Side-chain swaps in a minibinder for an AraC/XylS-type domain

The binder covers a patch of helices and loops where aromatic side chains, charged groups and exposed backbone lie together. This surface belongs to an HTH araC/xylS-type domain-containing protein from Nylescharonvirus, possibly shown here as a single domain. All structures and outcomes below are computer predictions, not laboratory measurements.

Target: MARHPEYDHDFILNVSIQNISKGKSGLEFYKDAGFYSYRSFQQYLRRKGTSLRKIKKSLKGENNGVNRK

Starting binder: SEEDREVDRIYEEIFEELVRKAQGKSEREKRRFQRILHLLAQARYYVKEVESEEDRRFLYELLRKMRNASDEERFRIHREASRRIREIMRRANQ

The predicted pose of the binder on its target:
Amino acid sequence: MARHPEYDHDFILNVSIQNISKGKSGLEFYKDAGFYSYRSFQQYLRRKGTSLRKIKKSLKGENNGVNRK
Amino acid sequence: SEEDREVDRIYEEIFEELVRKAQGKSEREKRRFQRILHLLAQARYYVKEVESEEDRRFLYELLRKMRNASDEERFRIHREASRRIREIMRRANQ
């Protein structure tokens, strides 16, 4: 399928970061990610080995990797 | 910009059209519509982000072409444009 899925991964990540940073849920932005329904968006992410929960956790993990100063 | 607003409007129109058309369709046909929407979402996003005028023009005209296309034309356009959109996204994300 995608030898280098990085291009689509970056698109999904960019759209998700923009919306999550504004406090929006996947129910509010799945259309911007190009899916006709929230369920199809979730299924796509699952097929890619990820989820909105994992994306959110990854963003928090980057911030939590710094000592509290 | 006026082009950014037009792109958003085109995307919204095609989105609503394909959601309606997908009702009652087989899963195979729904996947075909889904692929069209995903490609157009990428085009809508990156037309606002690319620095190259050539890339911006390609993405803009792609959305306009899709607006007036039949389903079969959209499937063809998707196949023809996929490689170039991947190249555009790769450049934009560097």
């Amino acid at each position: 399928m995608a030898r280098h899925p990085e291009y689509d991964h970056d698109f999904i990540l960019n759209v998700s970061i923009q919306n999550i940073s504004k406090g929006k849920s996947g129910l509010e932005f799945y259309k911007d990610a190009g899916f006709y329904s929230y369920r199809s968006f979730q299924q796509y992410l699952r097929r890619k080995g990820t989820s909105l929960r994992k994306i959110k956790k990854s963003l928090k993990g980057e911030n939590n990797g710094v000592n509290r100063k | 910009s006026e082009e950014d607003r037009e792109v958003d409007r085109i995307y919204e129109e095609i989105f609503e059209e394909l959601v309606r058309k997908a009702q009652g369709k087989s899963e195979r046909e729904k996947r075909r519509f889904q692929r069209i929407l995903h490609l157009l979402a990428q085009a809508r996003y990156y037309v606002k982000e690319v620095e190259s005028e050539e890339d911006r023009r390609f993405l803009y005209e792609l959305l306009r072409k899709m607006r007036n296309a039949s389903d079969e034309e959209r499937f063809r356009i998707h196949r023809e444009a996929s490689r170039r959109i991947r190249e555009i996204m790769r450049r934009a994300n560097q």

The 94-residue binder faces the target mainly with helices 1 and 2. Each mutant is compared with the template, the best design up to that point, and every swap is in the binder.

1. What does F15Y/Q34A do? Result: The calculation disfavors it. In helix 1, tyrosine adds hydrogen bonds to the backbone of target F35 and Y36. In helix 2, however, alanine gives up glutamine's bonds to target S40 and the backbone of G34 and Y36, which may outweigh the gain.

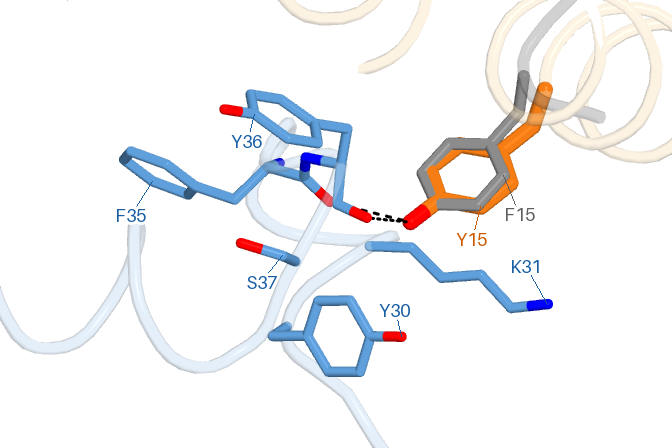
F15Y beside target K31, F35 and Y36, with the old side chain gray, the new one orange and target residues blue. Throughout, dashed lines are the polar contacts of just the one model drawn; the text counts only contacts that most of the models share.

2. How does Y11F/E12D fare? Result: Computed binding goes down sharply. Phenylalanine still touches target K31 but lacks the hydroxyl that bonded to its backbone. The neighboring aspartate forms a salt bridge with that lysine, yet the binder shifts position, suggesting that the lost bond helped hold helix 1 in place.

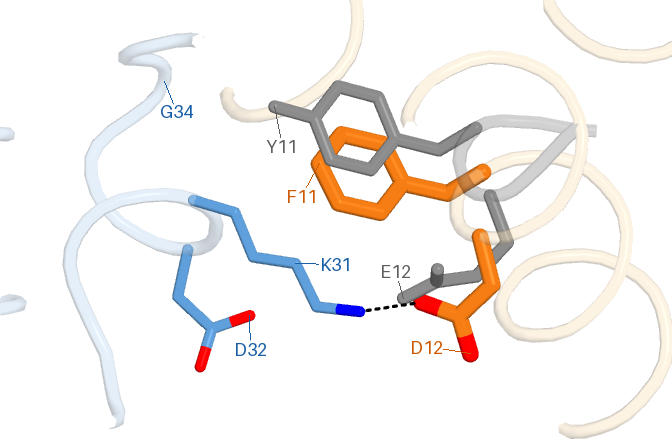
Y11F/E12D near target K31, D32 and G34.

3. What comes of K30H/Y46F in helix 2? Result: The pair is predicted to be tolerated, with essentially no change, and the template stays. Histidine rests against target Y36 as lysine did, and phenylalanine keeps tyrosine's contact with target F11. The hydroxyl at binder position 46 seems dispensable.

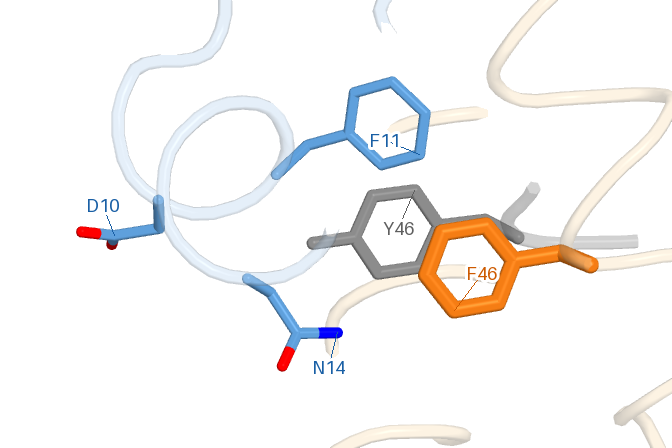
Y46F near target D10, F11 and N14.

4. What is the effect of R35L/L37W in helix 2? Result: The modelled interaction gets stronger, and this mutant becomes the template. Binder L35 meets target E6, where arginine had no lasting partner. Binder L37 lay against target Y36 alone, whereas tryptophan spans K31, G34, F35 and Y36 and bonds to the K31 backbone. Its broad ring and NH donor plausibly suit this site, though neither swap is tested alone.

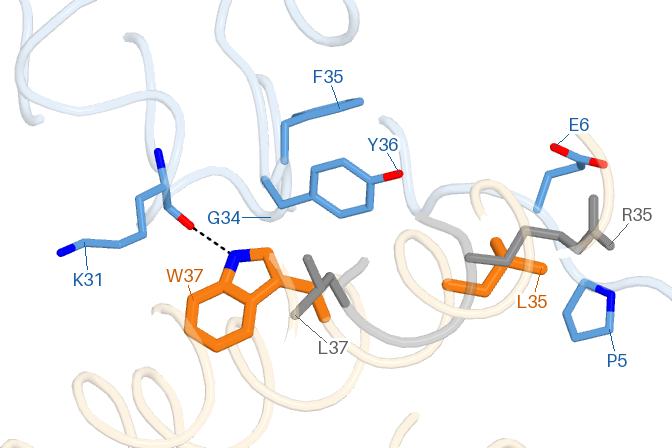
R35L/L37W with target E6, K31, G34, F35 and Y36.

5. What happens with Q34G/Y45S? Result: The mutant is far inferior by the score, and cannot be placed reliably on the target. The swaps remove binder Q34's bonds to the target's G34–Y36 loop, along with a ring that covered target F11 and bonded to N14 and Q18. Glycine may also destabilize helix 2.

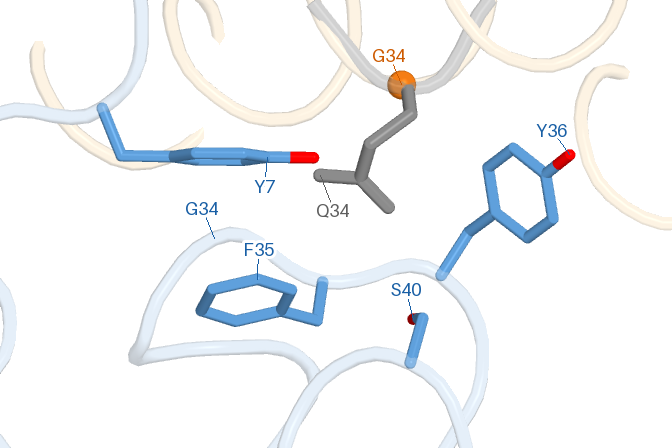
Q34G laid onto the template's pose, near target Y7, G34, F35 and Y36.

6. How does the interface respond to A41K/Q42R? Result: The swaps are predicted to be very damaging. Both positions still touch target F11, while lysine bonds to the target's G34 backbone and arginine pairs with its D8. But the binder moves, and its Y11 loses hold of target K31 and D32. The longer side chains may crowd this part of helix 2.

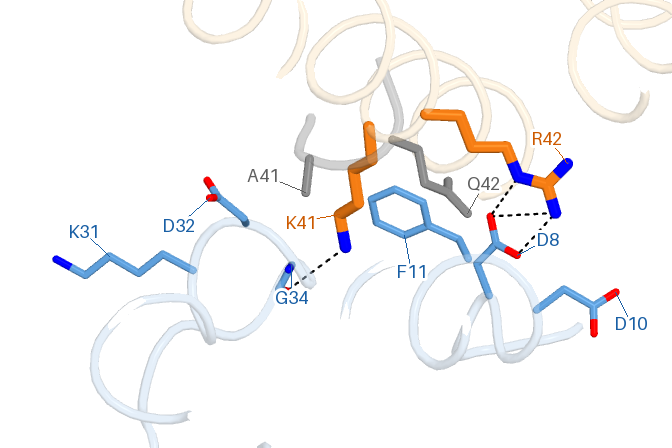
A41K/Q42R near target D8, F11 and G34.

7. What does E12D/H38S change? Result: Computed binding falls steeply. The shorter aspartate loses the salt bridge that binder E12 makes with target K31 in this template. In helix 2, histidine nestled among target Y7, D8, F11 and I12 and bonded to the D8 backbone, while serine only grazes D8 and G34. Either loss could contribute.

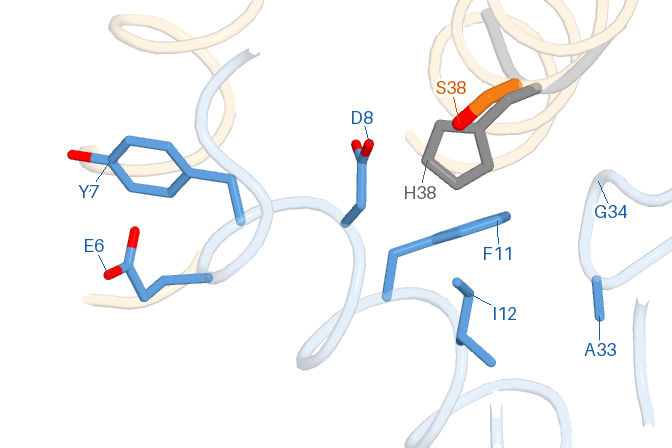
H38S among target Y7, D8, F11 and I12.

8. And H38L/Y45A? Result: The calculation strongly disfavors it. Leucine keeps contact with target Y7 and F11 but cannot supply histidine's backbone bond. Alanine still touches target F11 but drops tyrosine's bonds to N14 and Q18. Nonpolar contact alone appears insufficient at one or both positions.

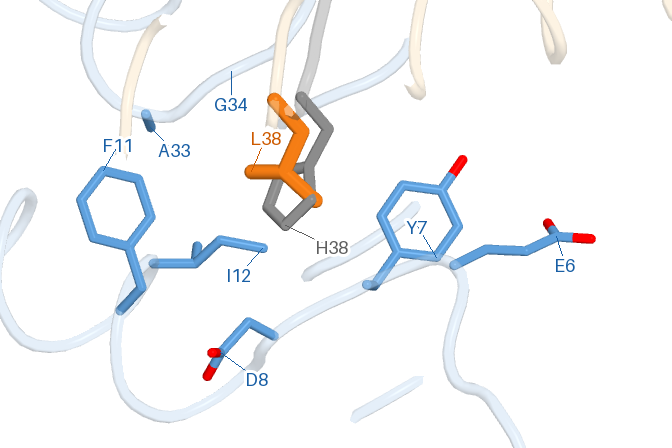
H38L near target Y7, D8 and F11.

9. Where does Q34E/R83K lead? Result: The modelled interaction is about as strong as before, so the template is unchanged. Glutamate has glutamine's reach and still lies against target Y7, F35 and Y36, accepting hydrogen bonds from Y7, S40 and the Y36 backbone. Binder position 83, in helix 4, has no persistent partner either way.

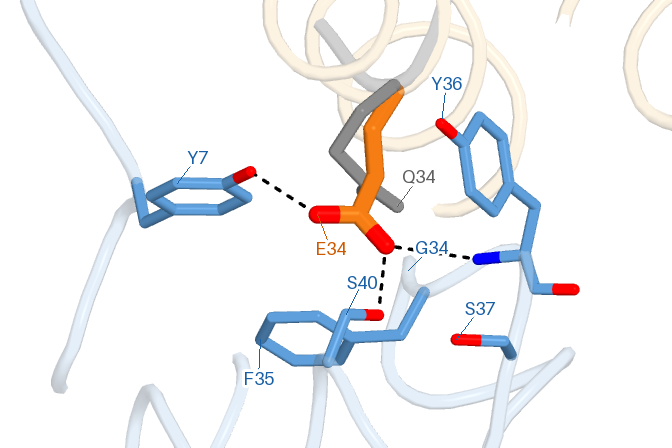
Q34E with target Y7, F35, Y36 and S40.

10. What follows from F15L/R86K? Result: This mutant is much inferior by the score, and its placement is uncertain. Binder F15 lay against target Y30, K31 and Y36, whereas binder R86 in helix 4 had no regular contact. Losing the flat ring is therefore the likelier cause.

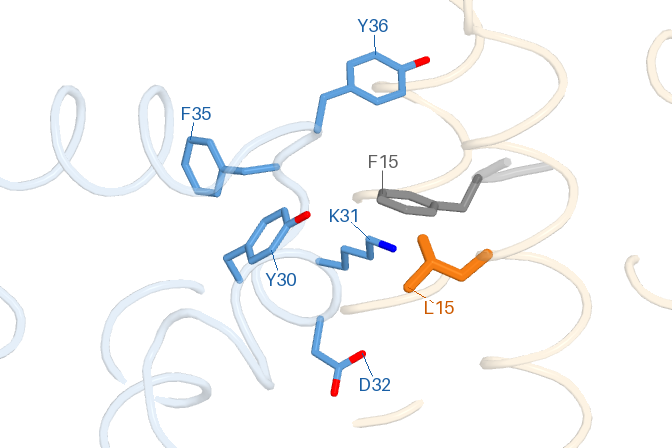
F15L near target Y30, K31 and Y36.

11. How is Y11K/F33V judged? Result: The modelled interaction gets much weaker. Lysine forms a salt bridge with target D32 but loses tyrosine's bond to the K31 backbone. Binder R44 also loses its own bridge to D32, so one charge pair may merely replace another. Valine in helix 2 retains phenylalanine's contact with target Y36.

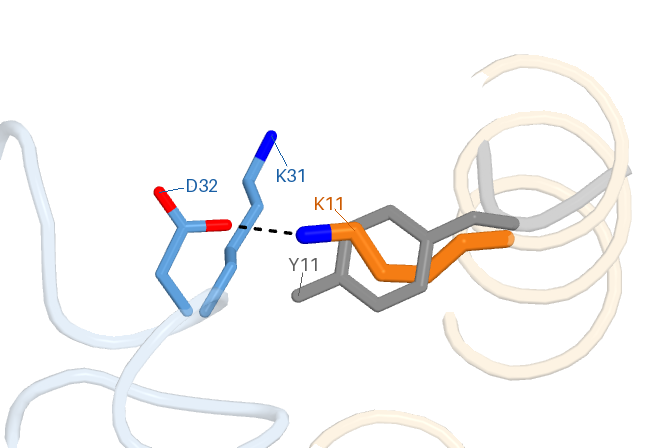
Y11K beside target K31 and D32.

12. What about Y11K/Q34L? Result: Computed binding drops a long way, and no dependable binding position emerges. In the template, binder Y11 bonds to target K31 and D32, and binder Q34 to the backbone of target G34 and Y36. Leucine's side chain cannot hydrogen-bond, so both helices may lose an anchor at once.

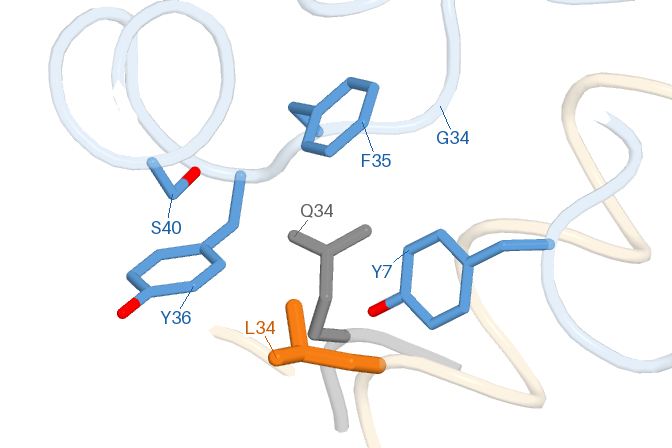
Q34L near target Y7, G34, F35 and Y36.

13. What does A22S/H38T bring? Result: It is predicted to be highly damaging, leaving the binder's orientation unresolved. Serine puts a polar group in helix 1 where alanine touched target Y36. Threonine is probably too short to fill histidine's site by target Y7, D8 and I12, and its branching suits a helix poorly.

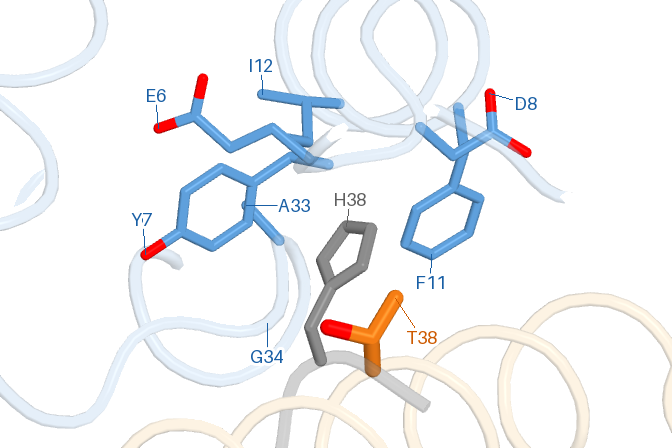
H38T near target Y7, D8, F11 and I12.

14. How does F15H/S82R compare? Result: The calculation favors it, making it the new template. Histidine gives up phenylalanine's contact with target Y30, but keeps a flat ring against K31 and Y36 and adds a bond to the Y36 backbone. In helix 4, arginine brushes target P5 and E6, where serine had no stable contact. The new bond is a plausible explanation, but the swaps are not separated.

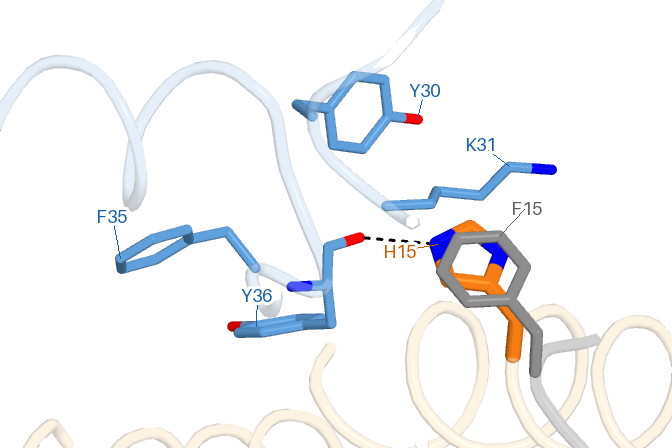
F15H with target Y30, K31, F35 and Y36.

15. What is the outcome of Q34E/Q42A? Result: The modelled interaction weakens greatly. Glutamate now pairs with target R47 and abandons glutamine's bonds to G34, Y36 and S40, while alanine keeps the contact with target F11. Binder R31 comes close to the like-charged R47, and binder Y11 and H15 lose hydrogen bonds. Since Q34E was tolerated in mutant 9, its effect may depend on the template, or Q42A may be responsible.

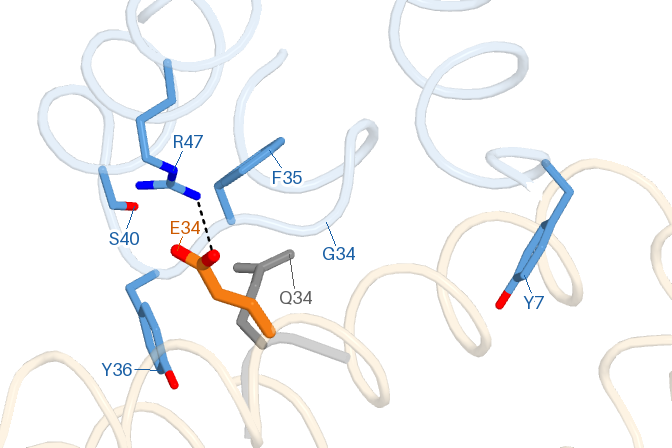
Q34E near target Y36, S40 and R47.

16. What does V19F/Q34S do? Result: Computed binding goes down. In helix 1, phenylalanine lies against target Y36 and S37, where valine only skimmed Y36. Serine bonds to target Y7 but loses glutamine's bonds to G34, Y36 and S40, probably for lack of reach.

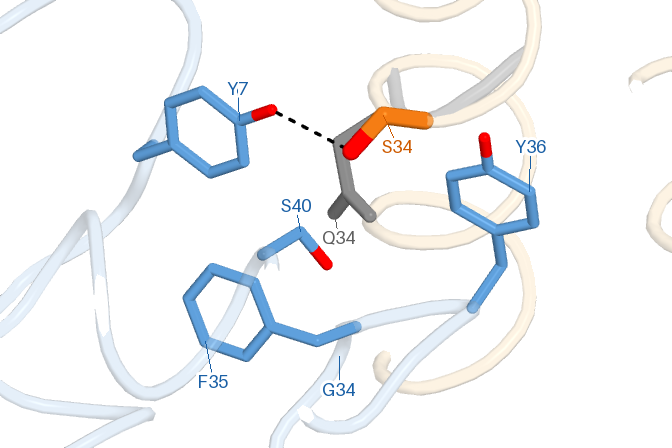
Q34S with target Y7, G34, Y36 and S40.

The best design is mutant 14, which carries F15H/R35L/L37W/S82R. It is far superior to the start by the score, and its interface is predicted with confidence.

Final binder: SEEDREVDRIYEEIHEELVRKAQGKSEREKRRFQLIWHLLAQARYYVKEVESEEDRRFLYELLRKMRNASDEERFRIHREARRRIREIMRRANQ

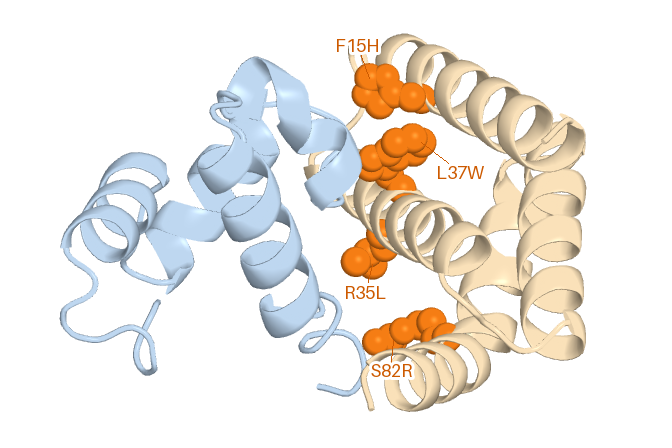
The final complex, with the target pale blue, the binder pale orange and side chains that differ from the start as orange spheres.

What does this target want from a binder? Every swap is tested in a pair, so the role of any single position is an inference. Along the target's K31–Y36 stretch, the predictions favor side chains that combine close contact with hydrogen bonds to the backbone: binder Y11, H15, Q34 and W37. Binder E12 and R44 add salt bridges to target K31 and D32.

On the neighboring patch, they favor binder H38 against target Y7 and I12, bonded to the D8 backbone, and binder Y45 over target F11, bonded to Q18. A small residue at binder position 41 and either tyrosine or phenylalanine at 46 also suit target F11.

The predictions argue against removing the hydroxyl at binder position 11 or the rings at 15, 38 and 45, against short or nonpolar residues at 34, and against long basic residues at 41 and 42 together. A new salt bridge is no assurance of better computed binding, especially when it comes at the expense of these backbone bonds.